# Designing an antibody against the mitomycin resistance protein

The target is a bacterial mitomycin resistance protein. The binding site is a largely helical surface with adjoining loops, where hydrophobic side chains lie among charged ones. The binder is an antibody Fv with a heavy chain (HC) and a light chain (LC), each numbered sequentially.

Target sequence: MNPAKVDRARLHRLEDLPNIGKACAADLRLIGITTPAQLTGRDPYELYDLLCVATATRQDPCMIDVFVSIVRFMDGGPSQPWWAYTAERKARQAAQRQPSAR

Starting antibody: VH: EVQLVQSGAEVKKPGESLKISCKGSGYRGVVPLVGWVRQMPGKGLEWMGFINMYFGDTNYAPSFQGQVTISADKSISTAYLQWSSLKASDTAMYYCARYRRGGKDGSSFSWGQGTLVTVSS VL: DIQMTQSPSSLSASVGDRVTITCRASQSIDDDLAWYQQKPGKAPKLLIYAASNLESGVPSRFSGSGSGTDFTLTISSLQPEDFATYYCQQLDDWPFTFGQGTKVEIK

The two are predicted to dock like this:
Amino acid sequence: MNPAKVDRARLHRLEDLPNIGKACAADLRLIGITTPAQLTGRDPYELYDLLCVATATRQDPCMIDVFVSIVRFMDGGPSQPWWAYTAERKARQAAQRQPSAR
Amino acid sequence: EVQLVQSGAEVKKPGESLKISCKGSGYRGVVPLVGWVRQMPGKGLEWMGFINMYFGDTNYAPSFQGQVTISADKSISTAYLQWSSLKASDTAMYYCARYRRGGKDGSSFSWGQGTLVTVSS
Amino acid sequence: DIQMTQSPSSLSASVGDRVTITCRASQSIDDDLAWYQQKPGKAPKLLIYAASNLESGVPSRFSGSGSGTDFTLTISSLQPEDFATYYCQQLDDWPFTFGQGTKVEIK
């Protein structure tokens, strides 16, 4: 659904979530997520890894941003377009390539 | 292609427990969404519930909530359907099914061969 | 829950007949509908997915149509091996409910 049209009081289907169309809903079902409530407290990076395993395919990295958008939305955050999270993902990935002592 | 192989037919008496199995094969790794369907003799297909094999989450159809237990052991790609105390009305064919995508965005299920459970005194 | 109502519950037809089976959803399910064929003692076999897409290996005499709430499975020329029970299933929302089935008998 267009993030601007999402209504938190009317979440029944996966497609009621921000950024989720038919293809993304089928991907979520493929990894065993059938309701919005099942996203609460999940790690979107783990969801991405599971999708890659289930499809035997390296998925587009923007799928991580989509999963971040719906997990944070279900954890109480705002409805946002998926590209709002791209910079955060790239920063995390850069930190993982250059790990440092805490 | 992933195949679902179910445990063999069972003949039981009322009050006995039972655990039947559904194992995925022909595919490396986890079979995330697996569910169970009941078919009573001469009747239609009834969706019982499903399990996320990876996270362990279950979701039961309302009429089956509290009537059976769905569980899994992902280390052997196996889902289970379990009764603590069988009734004669549990006599049915039980299918496991795995969620799949058809060629485009289409959804459907792949089916195990079925497990016949007969409960009689 | 989304209820799926099939019609008719049973029918008898001759080899060569055009057979039509309908399925109605209690709310819009877009095109998220599958059709299965089941023969006695066997698991259901997928015929049609996404309302109208023919599964690989299924004879072209089978076709599906519809979207929203009203769906149709058609067998253009009934064959003896088409004696079976047919089920629709919605894949739009959990629980993924089935129609009650349509038994097709060959005269």

All structures and outcomes here come from computer prediction, with no experiment behind them. Each mutant is built from the best design so far and compared with it.

## Around the target's central helix

How does the starting antibody respond to HC P32E + L33R + Y54L and LC D93N? Predicted affinity falls sharply, and the starting design stays. Originally, HC P32 touches target I31, HC L33 lies against target G32 and T34, HC Y54 meets target E46 and L50, and LC D93 touches target R13. The mutant has no reliably modelled binding position, so contacts cannot show which mutation is responsible.

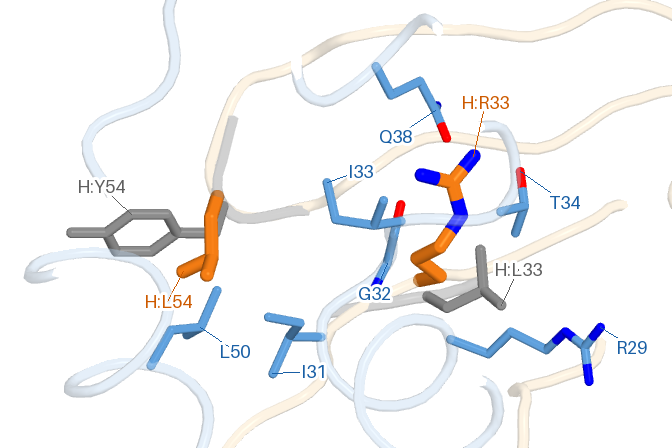
HC L33R + Y54L overlaid on the earlier pose near target G32, T34 and L50, with old side chains gray, new ones orange and target residues blue. These views use one predicted model apiece and draw its polar contacts as dashes; the text follows the consensus of the predictions, so the two can differ.

What happens with HC R101K and LC D92Y? This mutant outperforms the start in silico, and both mutations are carried forward. In HC CDR3, lysine keeps arginine's salt bridge to target D27 and contact with A26, while also reaching L30. In LC CDR3, tyrosine hydrogen bonds to and rests against target R13, replacing a salt bridge there and a backbone hydrogen bond to target R29. It also removes a negative charge near target E15. Either mutation could account for the gain.

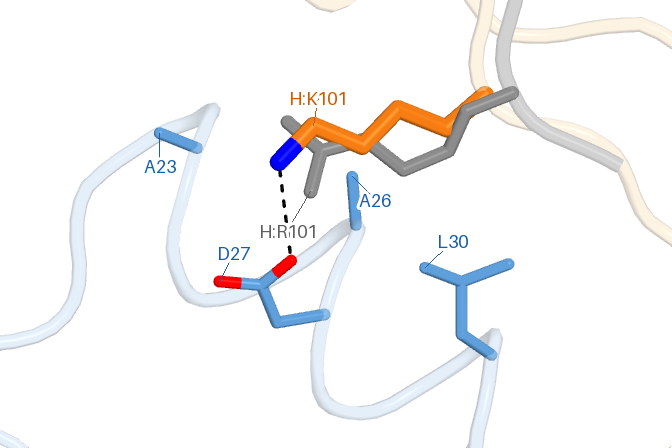
HC R101K beside target A26, D27 and L30.

What does HC K101Y do? Predicted affinity decreases steeply, so lysine stays. Tyrosine still touches target A26 but loses L30 and the salt bridge to D27. Contacts from HC D105 to target A23 and from LC F96 to target R29 also disappear. Since arginine and lysine both pair with D27, positive charge probably matters here.

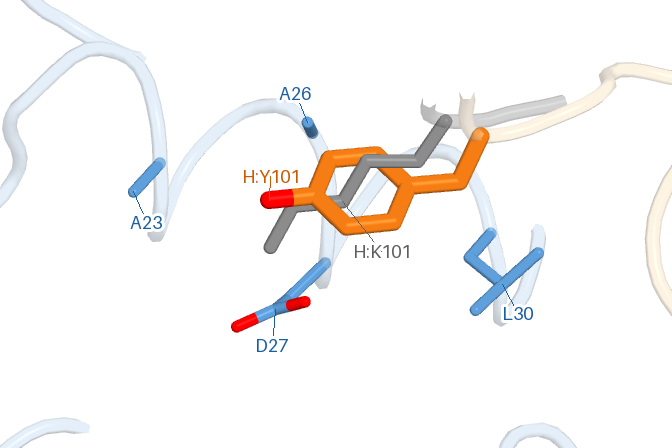
HC K101Y beside target A26, D27 and L30.

How does HC P32L compare? It is a better predicted binder and becomes the best design so far. In HC CDR1, proline touches only target I31, whereas leucine reaches both I31 and L50. Nearby, HC L33 gains contact with target R29, and HC D57 hydrogen bonds to target Q38. The longer hydrophobic side chain appears to cover this nonpolar patch more fully.

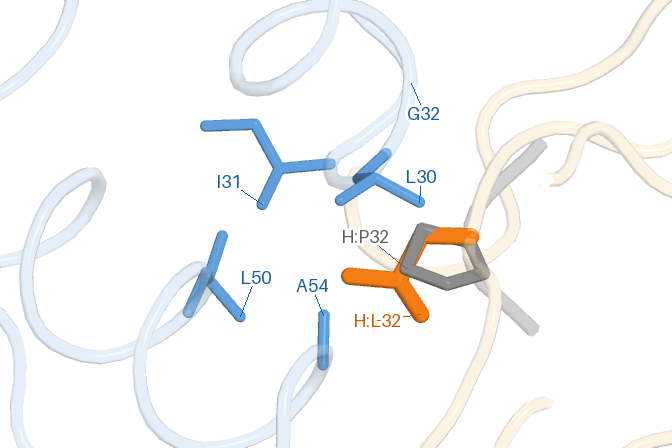
HC P32L near target I31 and L50.

## HC CDR2 and target E46

What follows from HC N52D + Y54K? The mutant underperforms badly in silico and is set aside. New salt bridges link HC D52 to target R42 and HC K54 to target E46. However, asparagine's hydrogen bonds to the backbone of target I31 and G32 vanish, as does the contact between HC F55 and target L47. The charge pairs apparently cannot replace what is lost, though the mutations' separate effects are unknown.

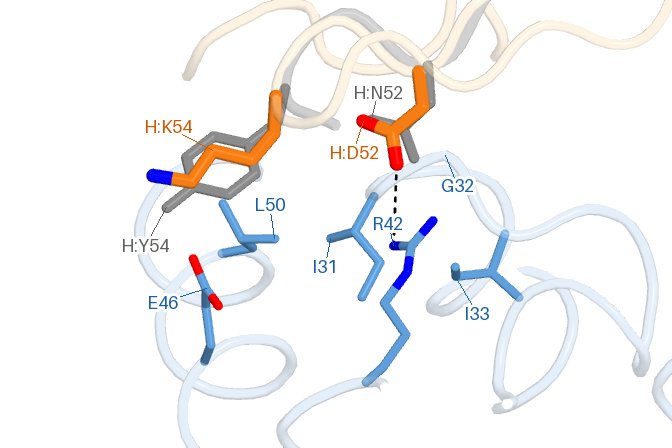
HC N52D + Y54K among target I31, G32, R42, E46 and L50.

What about HC Y54M alone? Predicted affinity falls a long way, and tyrosine is retained. Methionine keeps contact with target L50 but neither touches nor hydrogen bonds to E46, and HC D57 loses its hydrogen bond to target Q38. Tyrosine probably suits this spot because it offers both a broad ring and a hydroxyl that can bond to the acid.

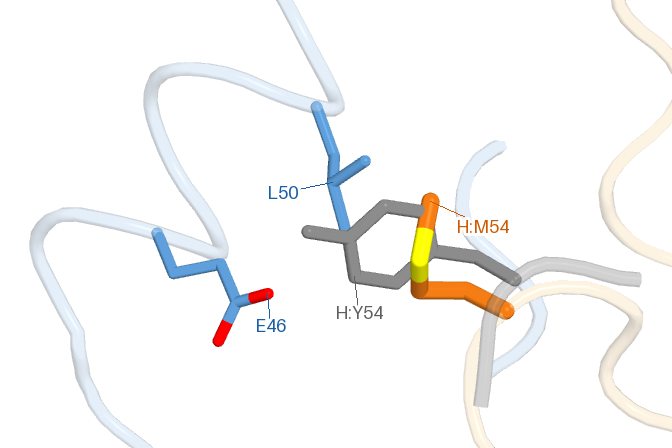
HC Y54M beside target E46 and L50.

## The LC edge and neighboring HC loops

How does LC D31W fare? Predicted affinity is essentially unchanged, and the mutation is not adopted. This LC CDR1 residue trades its salt bridge to target K22 for contact between the tryptophan ring and that lysine. Neighboring LC D30 picks up a salt bridge to K22, which may compensate.

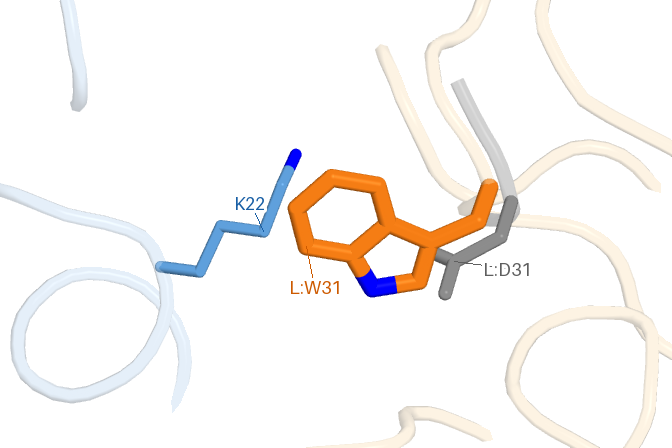
LC D31W next to target K22.

What is the effect of HC V30L + L33I + D105P and LC Y92F? The result is a far poorer predicted binder and is dropped. Beforehand, HC V30 touches target V53, HC L33 meets target R29, G32 and T34, and HC D105 touches target A23. LC Y92 hydrogen bonds to target R13. Phenylalanine lacks a hydroxyl and proline restricts a loop's backbone, but without a dependable model of the complex the cause remains open.

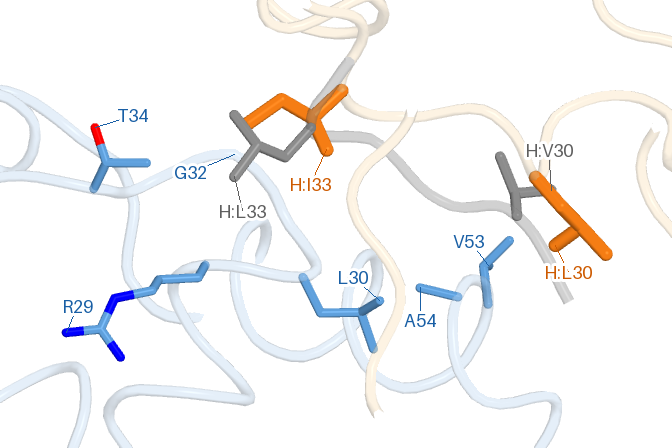
HC V30L + L33I near target R29, G32, T34 and V53.

Where do HC Y99L and LC D31Q + D32T + Y92H lead? Predicted affinity decreases greatly, and none is kept. In HC CDR3, leucine retains target R29 and L30 but loses A26. LC Q31 and T32 give up their predecessors' salt bridges to target K22, and LC H92 only grazes target R13. HC L32 also leaves target L50. LC D30 gains a bridge to K22, but the widespread losses seem to outweigh it.

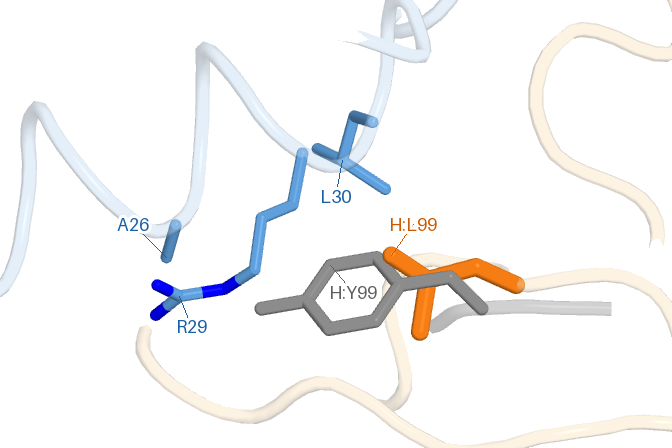
HC Y99L beside target A26, R29 and L30.

How do HC Y54I + D57E and LC L91I + D93H perform? Together they underperform severely in silico and are discarded. The mutations alter the hydrogen bond partner of target E46, the HC aspartate that bonds to target Q38 and R42, and LC residues near target R29 and R13. No convincing bound arrangement emerges. Losing tyrosine plausibly contributes, given HC Y54M, but the others may matter too.

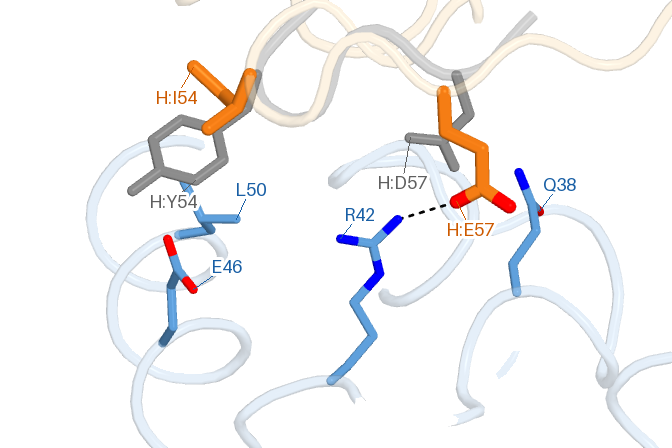
HC Y54I + D57E near target Q38, R42, E46 and L50.

What comes of HC G29E + L33Q + S107L and LC W94D? Predicted affinity rises, and all four mutations enter the best design so far. HC E29 rests against target A54 and T55, in a region that glycine only skims. HC Q33 gives up leucine's contacts with target R29 and T34 but hydrogen bonds to the backbone of L30, which a leucine side chain cannot do. HC L107 covers target A26 and R29, although HC Y99 loses target A26 and L30. HC V30 also gains a backbone-to-backbone hydrogen bond with target V53. LC position 94 makes no lasting contact before or after, and no single mutation can be credited.

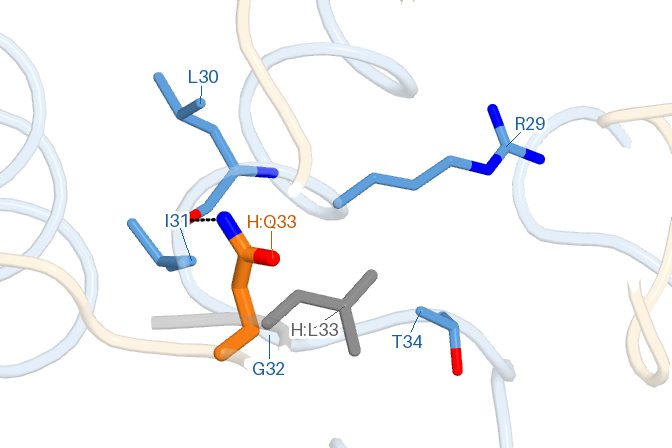
HC L33Q beside target R29, L30, G32 and T34.

## HC CDR1, CDR2 and the helices they face

What does HC N52T change? It gives a much poorer predicted binder, so asparagine stays. Threonine still touches target G32 but loses the hydrogen bonds to the backbone of I31 and G32. The bond between HC V30 and target V53 goes too. Aspartate also fails to make asparagine's bonds, suggesting that the amide's reach and ability to donate hydrogen bonds help position the loop.

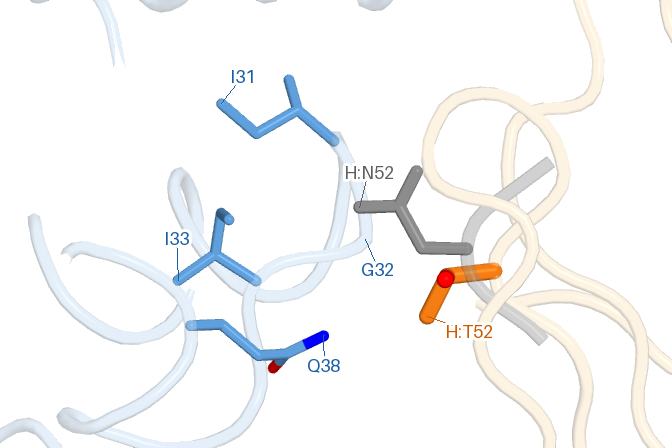
HC N52T next to target I31 and G32.

How does HC R28N + E29D + Y54N + L107F compare? Predicted affinity falls substantially, and the set is rejected. Neither HC N28 nor HC D29 holds a lasting contact, so target A54 and T55 lose their glutamate partner. HC N54 keeps target L50 but loses E46, while HC F107 keeps target R29 but loses A26. The backbone bond to target V53 also disappears. Any of these losses could contribute.

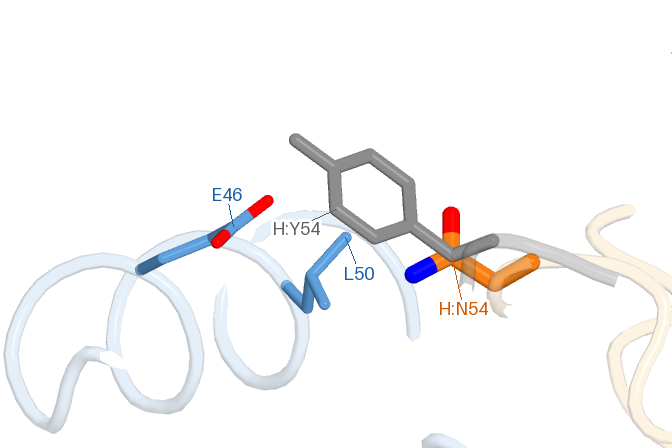
HC Y54N beside target E46 and L50.

What happens with HC L32M + Y54R? The pair strongly underperforms in silico and is not carried forward. Methionine extends leucine's contacts to target V53 and A54, and arginine forms a salt bridge with target E46 while touching L50. Yet HC V30 loses its backbone bond to target V53. As with lysine, a charge pair may be a poor substitute for the tyrosine ring, though methionine's role is unresolved.

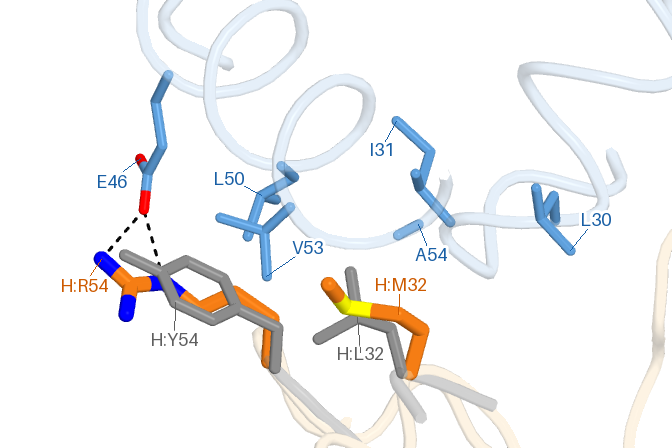
HC L32M + Y54R among target I31, E46, L50, V53 and A54.

What about HC L32M + Y54N + D57N and LC D30E? Predicted affinity decreases markedly, leaving the best design so far in place. This time HC M32 has no stable contact. HC N54 bonds to the backbone of target I31 but loses E46, and HC N57 loses the salt bridge to target R42. Backbone bonds to target L30 and V53 also break. LC E30 gains bridges to target R13 and K22 but sits near the like-charged E15, and apparently cannot offset the HC losses.

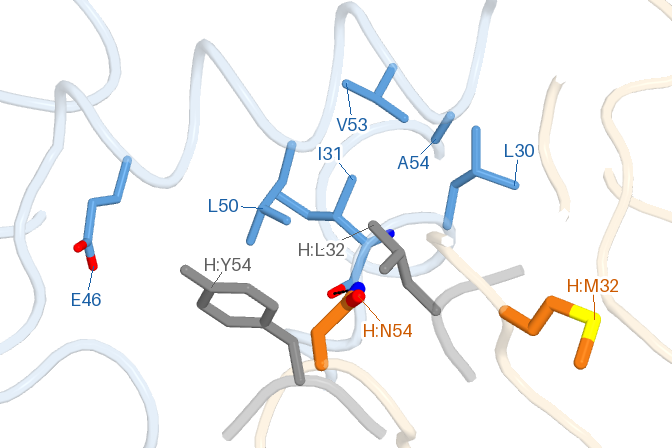
HC L32M + Y54N near target I31, E46 and L50.

What does HC F55E do? Predicted affinity falls drastically, and phenylalanine remains. Its ring nestles among target I33, R42, E46, L47 and L50. The glutamate mutant cannot be placed reliably on the target. A likely explanation is that it puts a negative charge in a partly hydrophobic pocket beside another acid, E46.

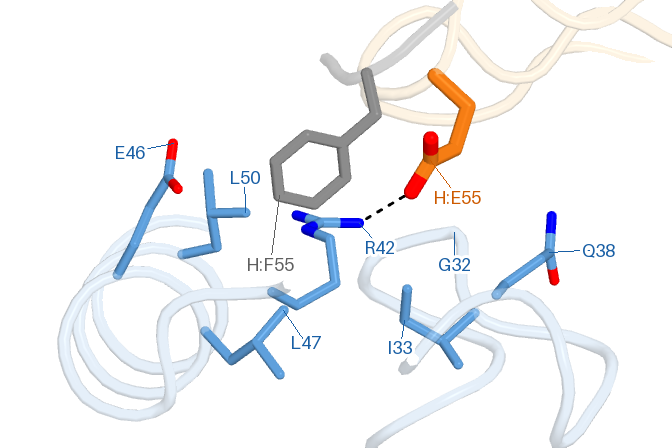
HC F55E among target I33, R42, E46, L47 and L50.

How does HC V30Y fare? It is a poorer predicted binder, so valine stays. Tyrosine still touches target V53, and HC L32 gains contact with target A54, but the backbone-to-backbone hydrogen bond to V53 is lost. The bulkier side chain may shift the loop out of bonding position.

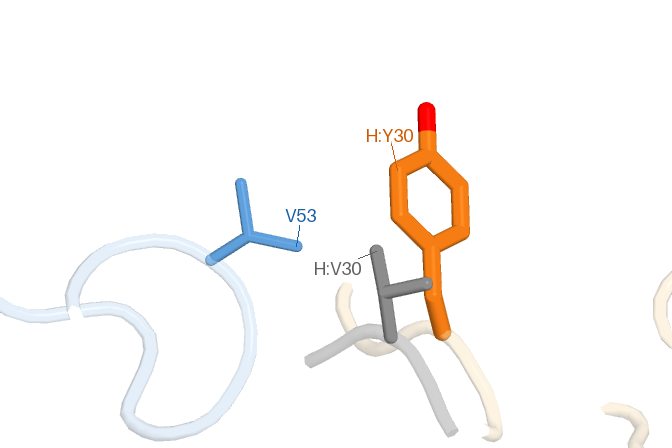
HC V30Y next to target V53.

## The whole interface

The best design overall carries HC G29E + P32L + L33Q + R101K + S107L and LC D92Y + W94D. It far outperforms the starting antibody in silico, and its interface is modelled with confidence.

Final antibody: VH: EVQLVQSGAEVKKPGESLKISCKGSGYREVVLQVGWVRQMPGKGLEWMGFINMYFGDTNYAPSFQGQVTISADKSISTAYLQWSSLKASDTAMYYCARYRKGGKDGLSFSWGQGTLVTVSS VL: DIQMTQSPSSLSASVGDRVTITCRASQSIDDDLAWYQQKPGKAPKLLIYAASNLESGVPSRFSGSGSGTDFTLTISSLQPEDFATYYCQQLYDDPFTFGQGTKVEIK

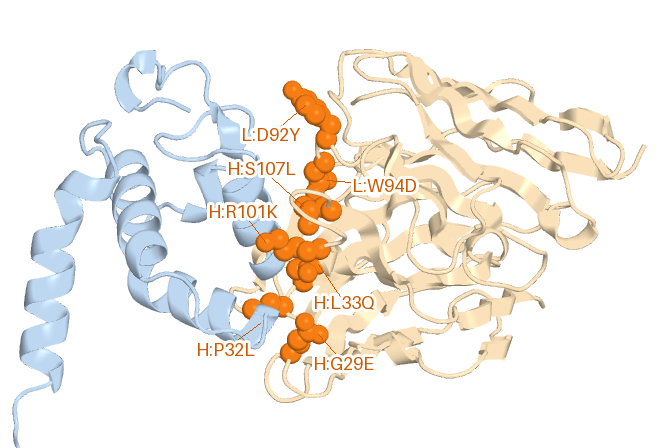
The final complex, with the target pale blue, the antibody pale orange and side chains that differ from the start as orange spheres.

The predictions favor an interface anchored by HC CDR2. They call for an amide at HC 52 to bond with the backbone of target I31 and G32, tyrosine at HC 54 for target E46 and L50, and a hydrophobic ring at HC 55 for the adjoining pocket. They also favor leucine at HC 32 against target I31 and L50, compact valine at HC 30 beside target V53, and a positive charge at HC 101 opposite target D27.

HC E29, Q33 and L107 and LC Y92 belong to favored combinations, though their individual value is untested. The same uncertainty applies to the salt bridge from HC D57 to target R42. LC 31, facing target K22, tolerates either aspartate or tryptophan.

The predictions argue against replacing HC Y54, putting an acid at HC 55, placing a bulky ring at HC 30 or 101, or giving up hydrogen bonds to the target's backbone in exchange for new salt bridges.